Designing a nanobody against a thioredoxin-like protein

The target was a thioredoxin-like fold domain-containing protein from unclassified Desulfobulbaceae.

Target sequence: MKIQILCKQCEKCEIFARNVMAAADEIGFEYELLRIFDRHRISLFGAMGGPVLVVNDEVRSVGRVLSPDQLQKLFKFILRAAQ

Starting nanobody, numbered sequentially along the chain: QVQLVESGGGLVQAGGSLRLSCAASGRTSSAQSMGWFRQAPGKEREFVAAIRRIDGRTYYADSVKGRFTISRDNAKNTVYLQMNSLKPEDTAVYYCAASERASTRFTEERFSYWGQGTQVTVSS

Structure prediction before any mutation:
Amino acid sequence: MKIQILCKQCEKCEIFARNVMAAADEIGFEYELLRIFDRHRISLFGAMGGPVLVVNDEVRSVGRVLSPDQLQKLFKFILRAAQ
Amino acid sequence: QVQLVESGGGLVQAGGSLRLSCAASGRTSSAQSMGWFRQAPGKEREFVAAIRRIDGRTYYADSVKGRFTISRDNAKNTVYLQMNSLKPEDTAVYYCAASERASTRFTEERFSYWGQGTQVTVSS
């Protein structure tokens, strides 16, 4: 699973990145996670400093710091839909 | 833009211990994973151990589990590999490596930054 987090360098974005990895690790699927700090790419989503979650080139969340539980539900949904 | 310098290699008897160090410099905040690979003569470079920056989670190759410990000193931007109960089969050039990605797979092509290597020789 290819995971990208687009967000500026800040505390909220650090928390979000930790939550994403905690959720993925709890489920136990293989992933590769890249954090992207490019302001131009972030602004395309209207998320001025809020996190954008992209999974397998599809946007899954904009402007929200999702909890590990919310992220687990999202990843489980994505994994079922890929089958 | 991450430079890595290894140290601590040398000659040691079987059953002995060594501690490798890897000092990182440059844009060290971009290194989401740091770790160690090794290459014995005539063999492909293989994964040894890695540590994840954001939470300190560690990963080990099966061949070194229980004998090697990876750790990080965030204040010094330095990663350590404590190697205990060394065997002749551990003889190799040990390379420090870093990746901009946090991955669950630790293959050579997933790491973008490499040190020059340090020789570890384990005599019987």
């Amino acid at each position: 699973m290819k995971i990208q987090i687009l967000c500026k360098q800040c505390e909220k974005c650090e928390i979000f990145a930790r939550n994403v990895m905690a959720a993925a690790d709890e489920i136990g699927f293989e992933y590769e996670l890249l954090r992207i700090f490019d302001r131009h790419r972030i602004s395309l989503f209207g998320a001025m400093g809020g996190p954008v979650l992209v999974v397998n080139d599809e946007v899954r969340s904009v402007g929200r710091v999702l909890s590990p539980d919310q992220l687990q539900k999202l990843f489980k949904f994505i994994l079922r839909a890929a089958q | 833009q991450v430079q890595l310098v290894e140290s601590g290699g040398g000659l040691v008897q079987a059953g002995g211990s060594l501690r490798l160090s890897c000092a990182a410099s440059g844009r060290t905040s971009s290194a989401q994973s740091m770790g160690w690979f090794r290459q014995a003569p005539g063999k492909e470079r293989e994964f040894v151990a890695a540590i994840r920056r954001i939470d300190g989670r560690t990963y080990y190759a099966d061949s070194v589990k229980g004998r090697f410990t990876i750790s990080r000193d965030n204040a010094k931007n330095t990663v350590y590999l404590q190697m205990n109960s060394l065997k002749p089969e551990d003889t190799a050039v040990y390379y420090c490596a870093a990746s901009e990605r946090a991955s669950t797979r630790f293959t050579e092509e997933r790491f973008s930054y490499w040190g020059q290597g340090t020789q570890v020789t384990v005599s019987s």

All structures and binding changes described here were predicted by computer, and none was measured.

Round 1. R52K, R101A and A102S altered the binder's CDR2 and CDR3. Arg52 had lain against target Met21, formed a salt bridge with Asp25 and hydrogen-bonded to Tyr31. Arg101 had paired with target Glu32 and touched Leu34, while Ala102 touched Met21 and shared a backbone hydrogen bond with Leu33. Predicted engagement fell sharply relative to the starting design, which remained the incumbent. No reliable complex emerged, and the blame could not be divided among the changes.

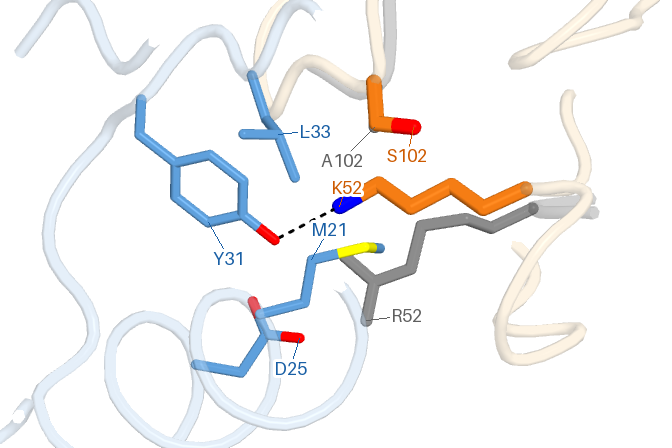
A102S and R52K near target Met21, Asp25, Tyr31 and Leu33, with old side chains gray, new ones orange and target residues blue. Here and below, any dashes link polar atoms that lie close in one sampled model; the text goes by what most predictions agree on, which may be fewer bonds.

Round 2. R52F and R57Q removed the two CDR2 arginines that paired with target Asp25, and E100L replaced a CDR3 residue that grazed Leu33 and Leu34. This binder was expected to bind far less avidly than the incumbent and was dropped. Its placement was uncertain. Leaving Asp25 without either positive partner may have contributed.

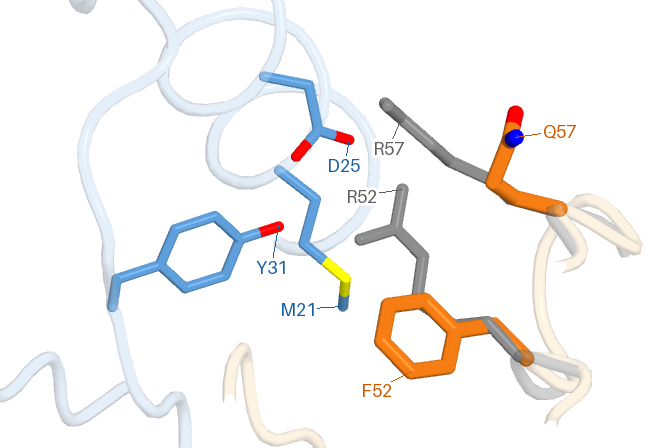
R52F and R57Q, laid onto the earlier design's pose, beside target Met21, Asp25 and Tyr31.

Round 3. Q32R, I54D and T104L came together. Gln32 in CDR1 had brushed target Arg35, and Ile54 in CDR2 had rested on the helix at Glu14, Ala17, Arg18 and Met21. Thr104 in CDR3 had lain against target Glu30 and Tyr31, hydrogen-bonding to the Tyr31 backbone. The prediction was much weaker binding, so the incumbent stood. Without a dependable pose I could only list suspects: a positive charge near Arg35, a carboxylate on a partly nonpolar patch, and the loss of the threonine hydroxyl.

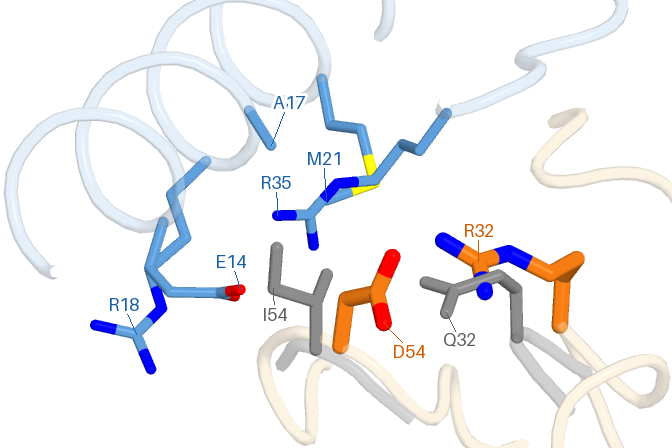
I54D and Q32R with target Glu14, Ala17, Arg18, Met21 and Arg35.

Round 4. I54K alone changed the binder residue covering the target helix from Glu14 to Met21. It strongly disfavored modelled binding and was discarded. The variant found no convincing position on the target. With both aspartate and lysine now appearing in poor variants, I inferred that this site preferred hydrocarbon to a charge of either sign.

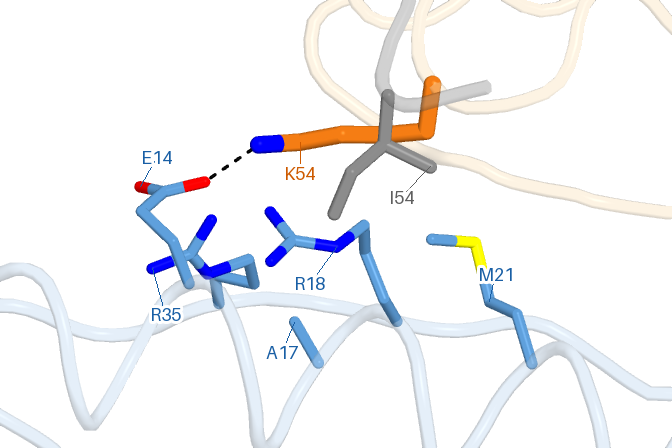
I54K with target Glu14, Ala17, Arg18, Met21 and Arg35.

Round 5. R52K was combined with S103F and R110Y in CDR3. Arg52 had contacted target Met21, Asp25 and Tyr31, Ser103 had skimmed Tyr31 and Glu32, and Arg110 had formed a salt bridge with Glu32. The variant was predicted to bind far less avidly, leaving the incumbent in place. Its pose was unresolved. Lysine keeps arginine's charge but not its broad hydrogen-bonding group, though the two new rings could equally have been responsible.

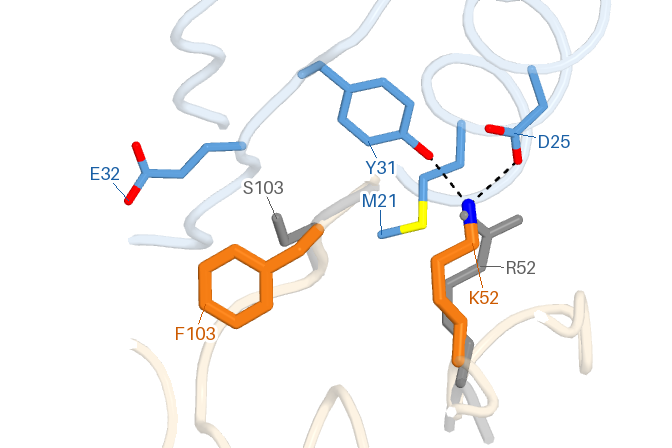
R52K and S103F near target Met21, Asp25, Tyr31 and Glu32.

Round 6. R52H, R57G and R105N replaced three binder arginines, the first two paired with target Asp25 and the third with Glu30 in a loop. Computed engagement dropped steeply, and the changes were set aside. No trustworthy pose was found. Removing so much positive charge opposite an acidic surface was a plausible cause.

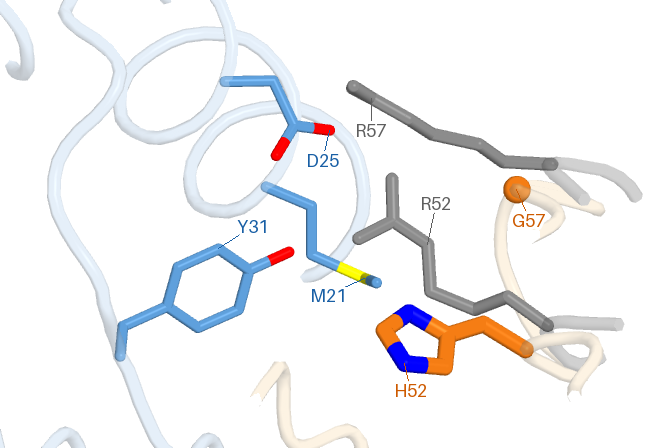
R52H and R57G near target Met21, Asp25 and Tyr31.

Round 7. R101V, T104L and R110K all fell in CDR3, where both arginines had paired with target Glu32 and Thr104 had bonded to the Tyr31 backbone. This binder was expected to bind less avidly than the incumbent and was not kept. The decline was milder than the earlier ones, but the placement was again doubtful. Leucine cannot hydrogen-bond as threonine's side chain does, which offered one possible explanation.

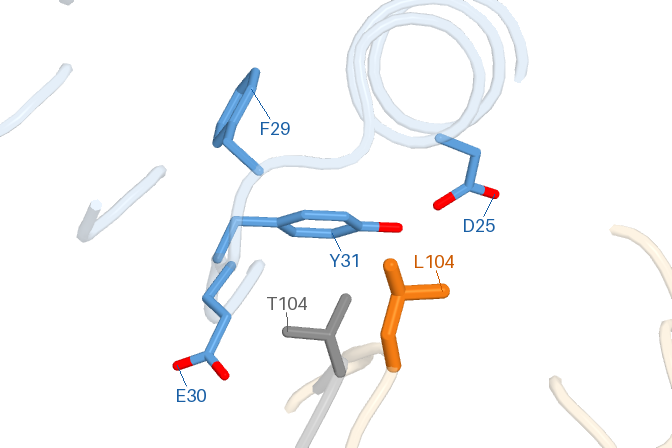
T104L with target Asp25, Phe29, Glu30 and Tyr31.

Round 8. T104F, by itself, replaced the binder threonine lying against target Glu30 and Tyr31. Binding was predicted to weaken greatly, and the incumbent stayed. There was no credible complex to inspect. A small hydroxyl-bearing residue probably suited this close approach to the strand, whereas a ring would lose the side-chain hydrogen bond and might push the backbones apart.

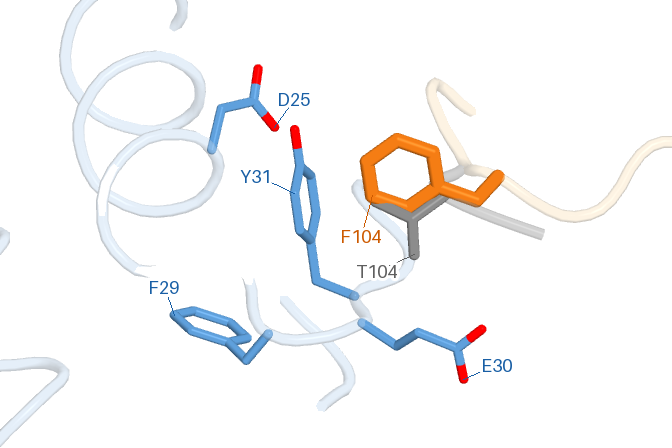
T104F with target Asp25, Phe29, Glu30 and Tyr31.

Round 9. R57S, S103G and R110I removed the binder's Arg57 salt bridge to target Asp25, Ser103's light contact with Tyr31 and Glu32, and Arg110's salt bridge to Glu32. Their combined influence on modelled binding was neutral, and the incumbent was retained. Ser57 made no lasting contact, Gly103 grazed the strand and Ile110 hardly reached Glu32. Binder Arg105 switched from target Glu30 to Glu32, suggesting that these peripheral salt bridges could stand in for one another.

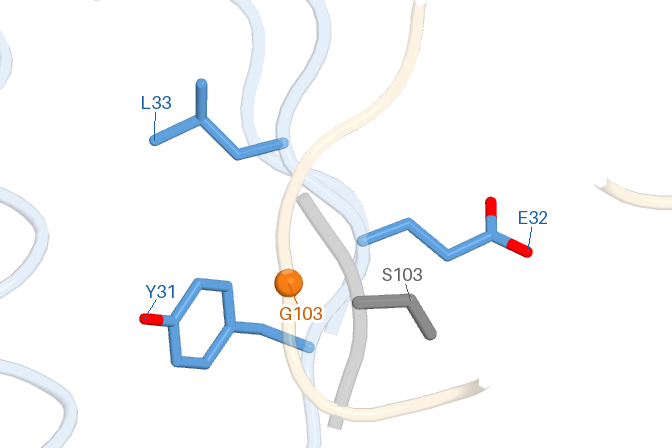
S103G with target Tyr31, Glu32 and Leu33.

Round 10. A102V enlarged the CDR3 residue that touched target Met21 and bonded, backbone to backbone, with Leu33. The variant was predicted to bind far more avidly and became the incumbent. Val102 kept the same contacts, so no new partner explained the gain. Its extra methyl groups probably filled the space beside Met21 more snugly, and a beta-branched residue also favors the extended backbone needed for pairing with a strand.

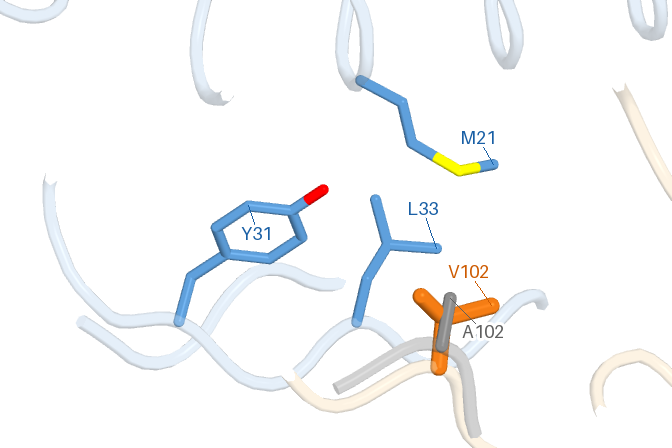
A102V with target Met21, Tyr31 and Leu33.

Round 11. Q32E, I54L and R101S changed one residue in each CDR. Gln32 had brushed target Arg35, Ile54 had covered Glu14, Arg18 and Met21, and Arg101 had paired with target Glu32. Predicted engagement improved, and all three were carried forward. The binder's new Glu32 formed a salt bridge with Arg35. Leu54 lay on Glu14 and Met21, with its backbone bonded to Arg18, and Ser101 hydrogen-bonded to target Glu32 and touched Leu34. Binder Arg53 also gained a salt bridge to Glu14, and Asp55 reached Met21. Matching the charge of Arg35 while keeping position 54 nonpolar made chemical sense, but no single change could be credited.

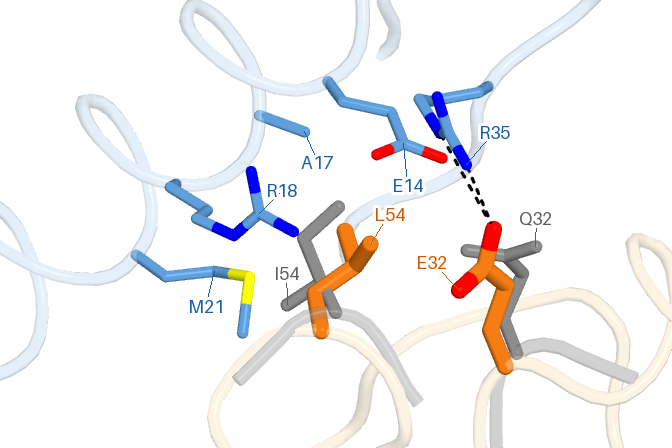
I54L and Q32E with target Glu14, Ala17, Arg18, Met21 and Arg35.

Round 12. R53Q, E100I and S101Y were tried next. Arg53 had paired with target Glu14 while sitting near the like-charged Arg35, Glu100 had grazed Leu34, and Ser101 had contacted target Glu32 and Leu34. This binder was expected to bind about as avidly as the incumbent, which stayed. Gln53 had no steady partner, while Ile100 and Tyr101 both settled on Leu34. Added nonpolar contact and reduced repulsion may have balanced the lost polar bonds.

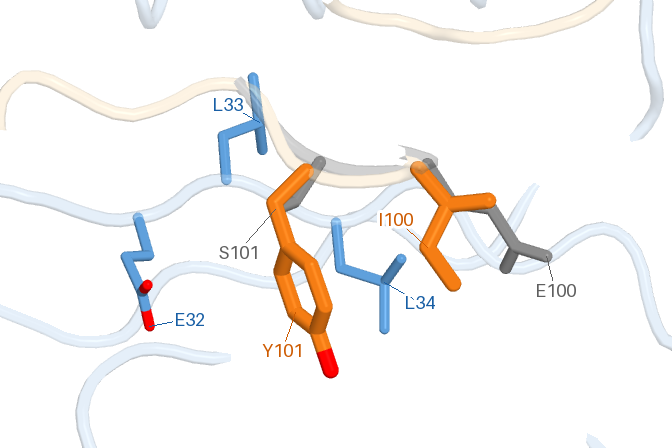
S101Y and E100I with target Glu32, Leu33 and Leu34.

Round 13. R52Y alone replaced the binder arginine that engaged target Met21, Asp25 and Tyr31. The prediction was weaker binding, so the change was rejected. Tyr52 still touched Met21 but made neither the salt bridge nor the hydrogen bond, and neighboring Arg53 lost Glu14. Covering the methionine apparently did not make up for arginine's polar contacts in this setting.

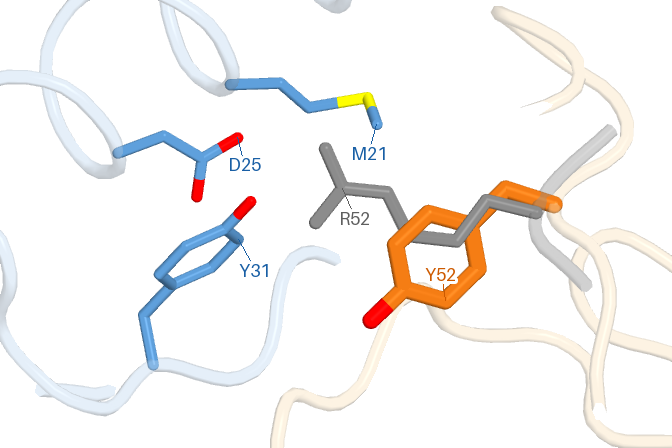
R52Y with target Met21, Asp25 and Tyr31.

Round 14. R52N came with V102I and R105W. Arg52 had held target Met21, Asp25 and Tyr31, Val102 had contacted Met21 and the Leu33 backbone, and Arg105 had paired with Glu30. The set was neutral for computed binding and was not adopted. Asn52 made no persistent contact, Ile102 kept valine's contacts, and Trp105 spread over target Glu30, Tyr31 and Glu32. Arg52 was therefore replaceable in at least one context, perhaps because the larger CDR3 side chains compensated.

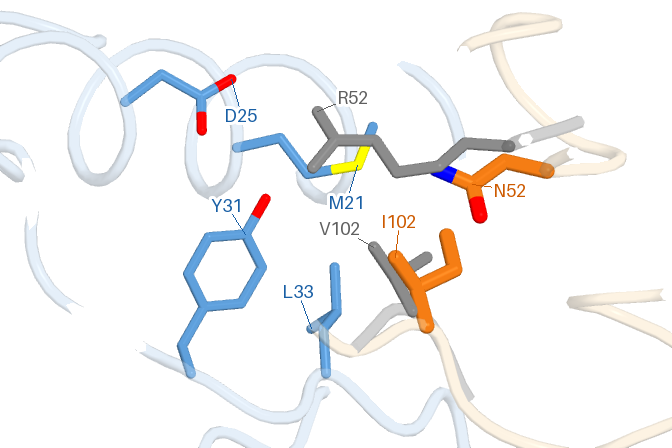
V102I and R52N with target Met21, Asp25, Tyr31 and Leu33.

Round 15. S29N changed a CDR1 serine that hydrogen-bonded to Gln9 in a target loop. The variant was predicted to bind about as well as the incumbent, which was kept. Asn29 only grazed Gln9, so that hydrogen bond seemed to contribute little.

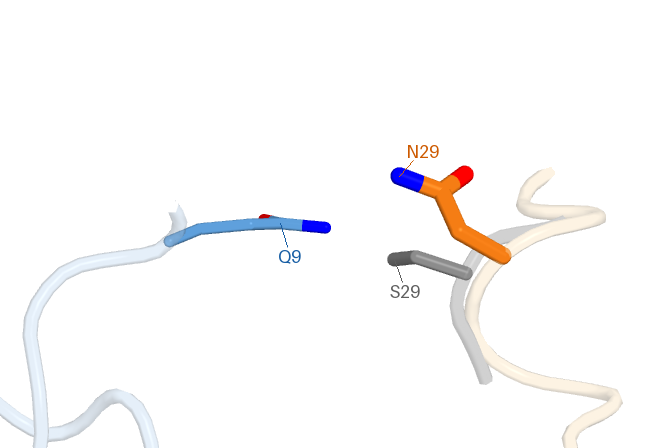
S29N with target Gln9.

Round 16. A31I, R57K and S99A were made together. Of the old binder residues, only Arg57 had a steady contact, its salt bridge to target Asp25. Predicted engagement rose, and this variant became the incumbent. Ile31 and Ala99 had no regular target partners, and Lys57 only just reached Asp25. The bonds from binder Arg53 to Glu14 and from Leu54 to Arg18 also disappeared. The contacts did not explain the gain, although an effect on loop shape was conceivable.

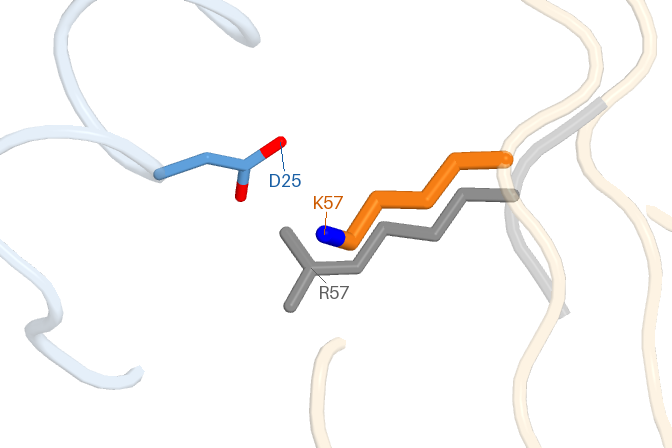
R57K with target Asp25.

Round 17. R53M, E100D and T107I replaced a binder arginine close to target Arg35, a glutamate skimming Leu34 and a threonine without a steady partner. This binder was expected to match the incumbent in binding and did not displace it. Met53 and Ile107 made no lasting contacts, and Asp100 still skimmed Leu34. As in round 12, removing the like charge near Arg35 brought no net benefit.

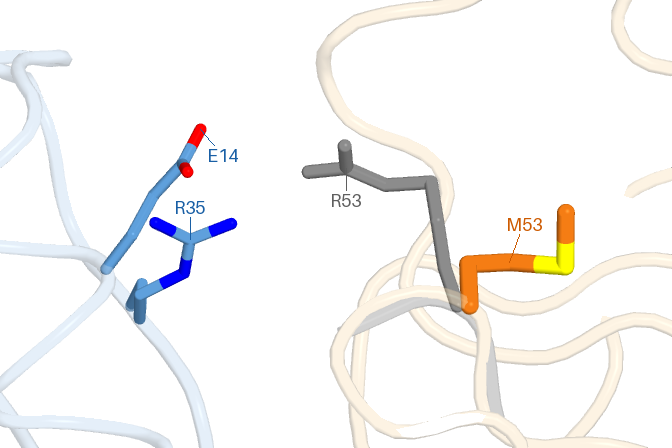
R53M with target Glu14 and Arg35.

Round 18. E108P altered a CDR3 residue with no regular target contact. Binding was predicted to be essentially unchanged, and the incumbent remained. Pro108 also stayed clear of the target, and the loop apparently tolerated its more constrained backbone.

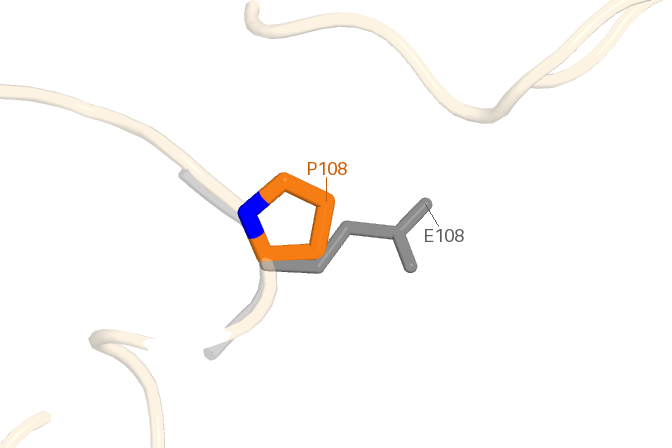
E108P, with no target residue close enough to be drawn.

Round 19. R52L, S101Y and S103F replaced the binder arginine engaging target Met21, Asp25 and Tyr31, the serine on Leu34 and the serine grazing Tyr31 and Glu32. Together they strongly disfavored modelled binding and were discarded. Leu52 kept only Met21, Tyr101 touched Leu34 and Phe103 leaned on target Glu32, while binder Thr104 lost contact with Glu30. Since Tyr101 had been tolerated in round 12, I suspected the lost Arg52 bonds, crowding by Phe103, or both.

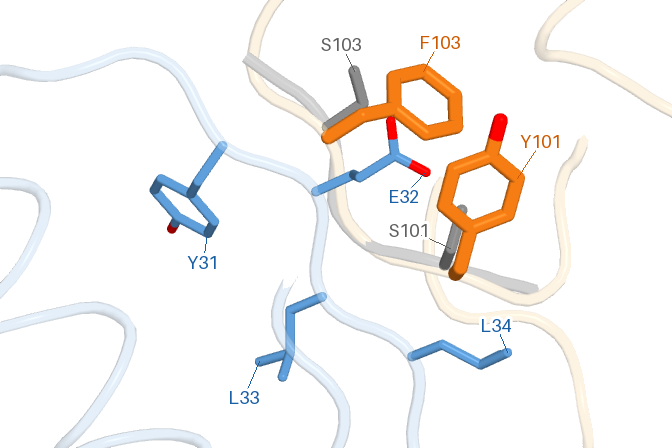
S101Y and S103F with target Tyr31, Glu32, Leu33 and Leu34.

The best design was the round 16 variant, carrying A31I, Q32E, I54L, R57K, S99A, R101S and A102V. It was predicted to bind far better than the starting nanobody, with a confidently modelled interface.

Final sequence: QVQLVESGGGLVQAGGSLRLSCAASGRTSSIESMGWFRQAPGKEREFVAAIRRLDGKTYYADSVKGRFTISRDNAKNTVYLQMNSLKPEDTAVYYCAAAESVSTRFTEERFSYWGQGTQVTVSS

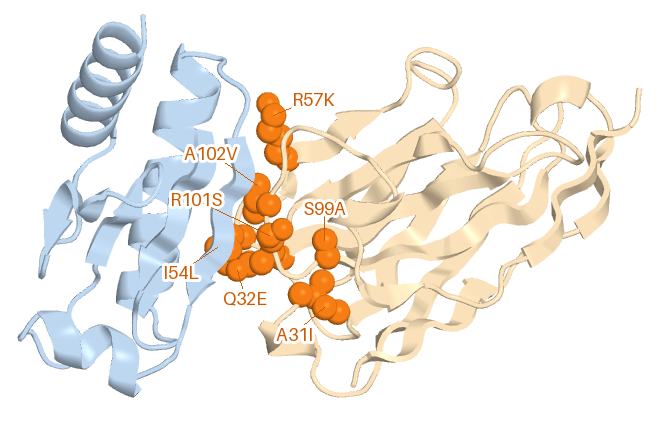
The whole final complex, with the target pale blue, the binder pale orange and side chains that differ from the start shown as orange spheres.

The predictions favored a binder that paired its CDR3 backbone with the target strand at Tyr31 and Leu33 while covering Met21 on the helix. Binder position 102 did best with a branched nonpolar residue. Valine gave the clearest isolated gain, and isoleucine was tolerated alongside other changes. Position 104 favored threonine, bonded to the Tyr31 backbone, and position 54 favored leucine or isoleucine against the helix.

Around that core, arginine was the best-supported choice at binder position 52, reaching target Met21, Asp25 and Tyr31, though one combination managed without it. A glutamate at binder position 32 facing target Arg35 and a serine at 101 beside Leu34 belonged to an improved set, without separate evidence for either. Binder Arg105 and Arg110 met the acidic Glu30 and Glu32 of the target, but each could be replaced in some context, as could the residues at 29, 53, 57, 100, 107 and 108.

The predictions argued against a charge at binder position 54, a bulky nonpolar residue at 104, and giving up the polar contacts of Arg52 without compensation. Phenylalanine at 103 was also suspect, although it was only ever tried with other changes.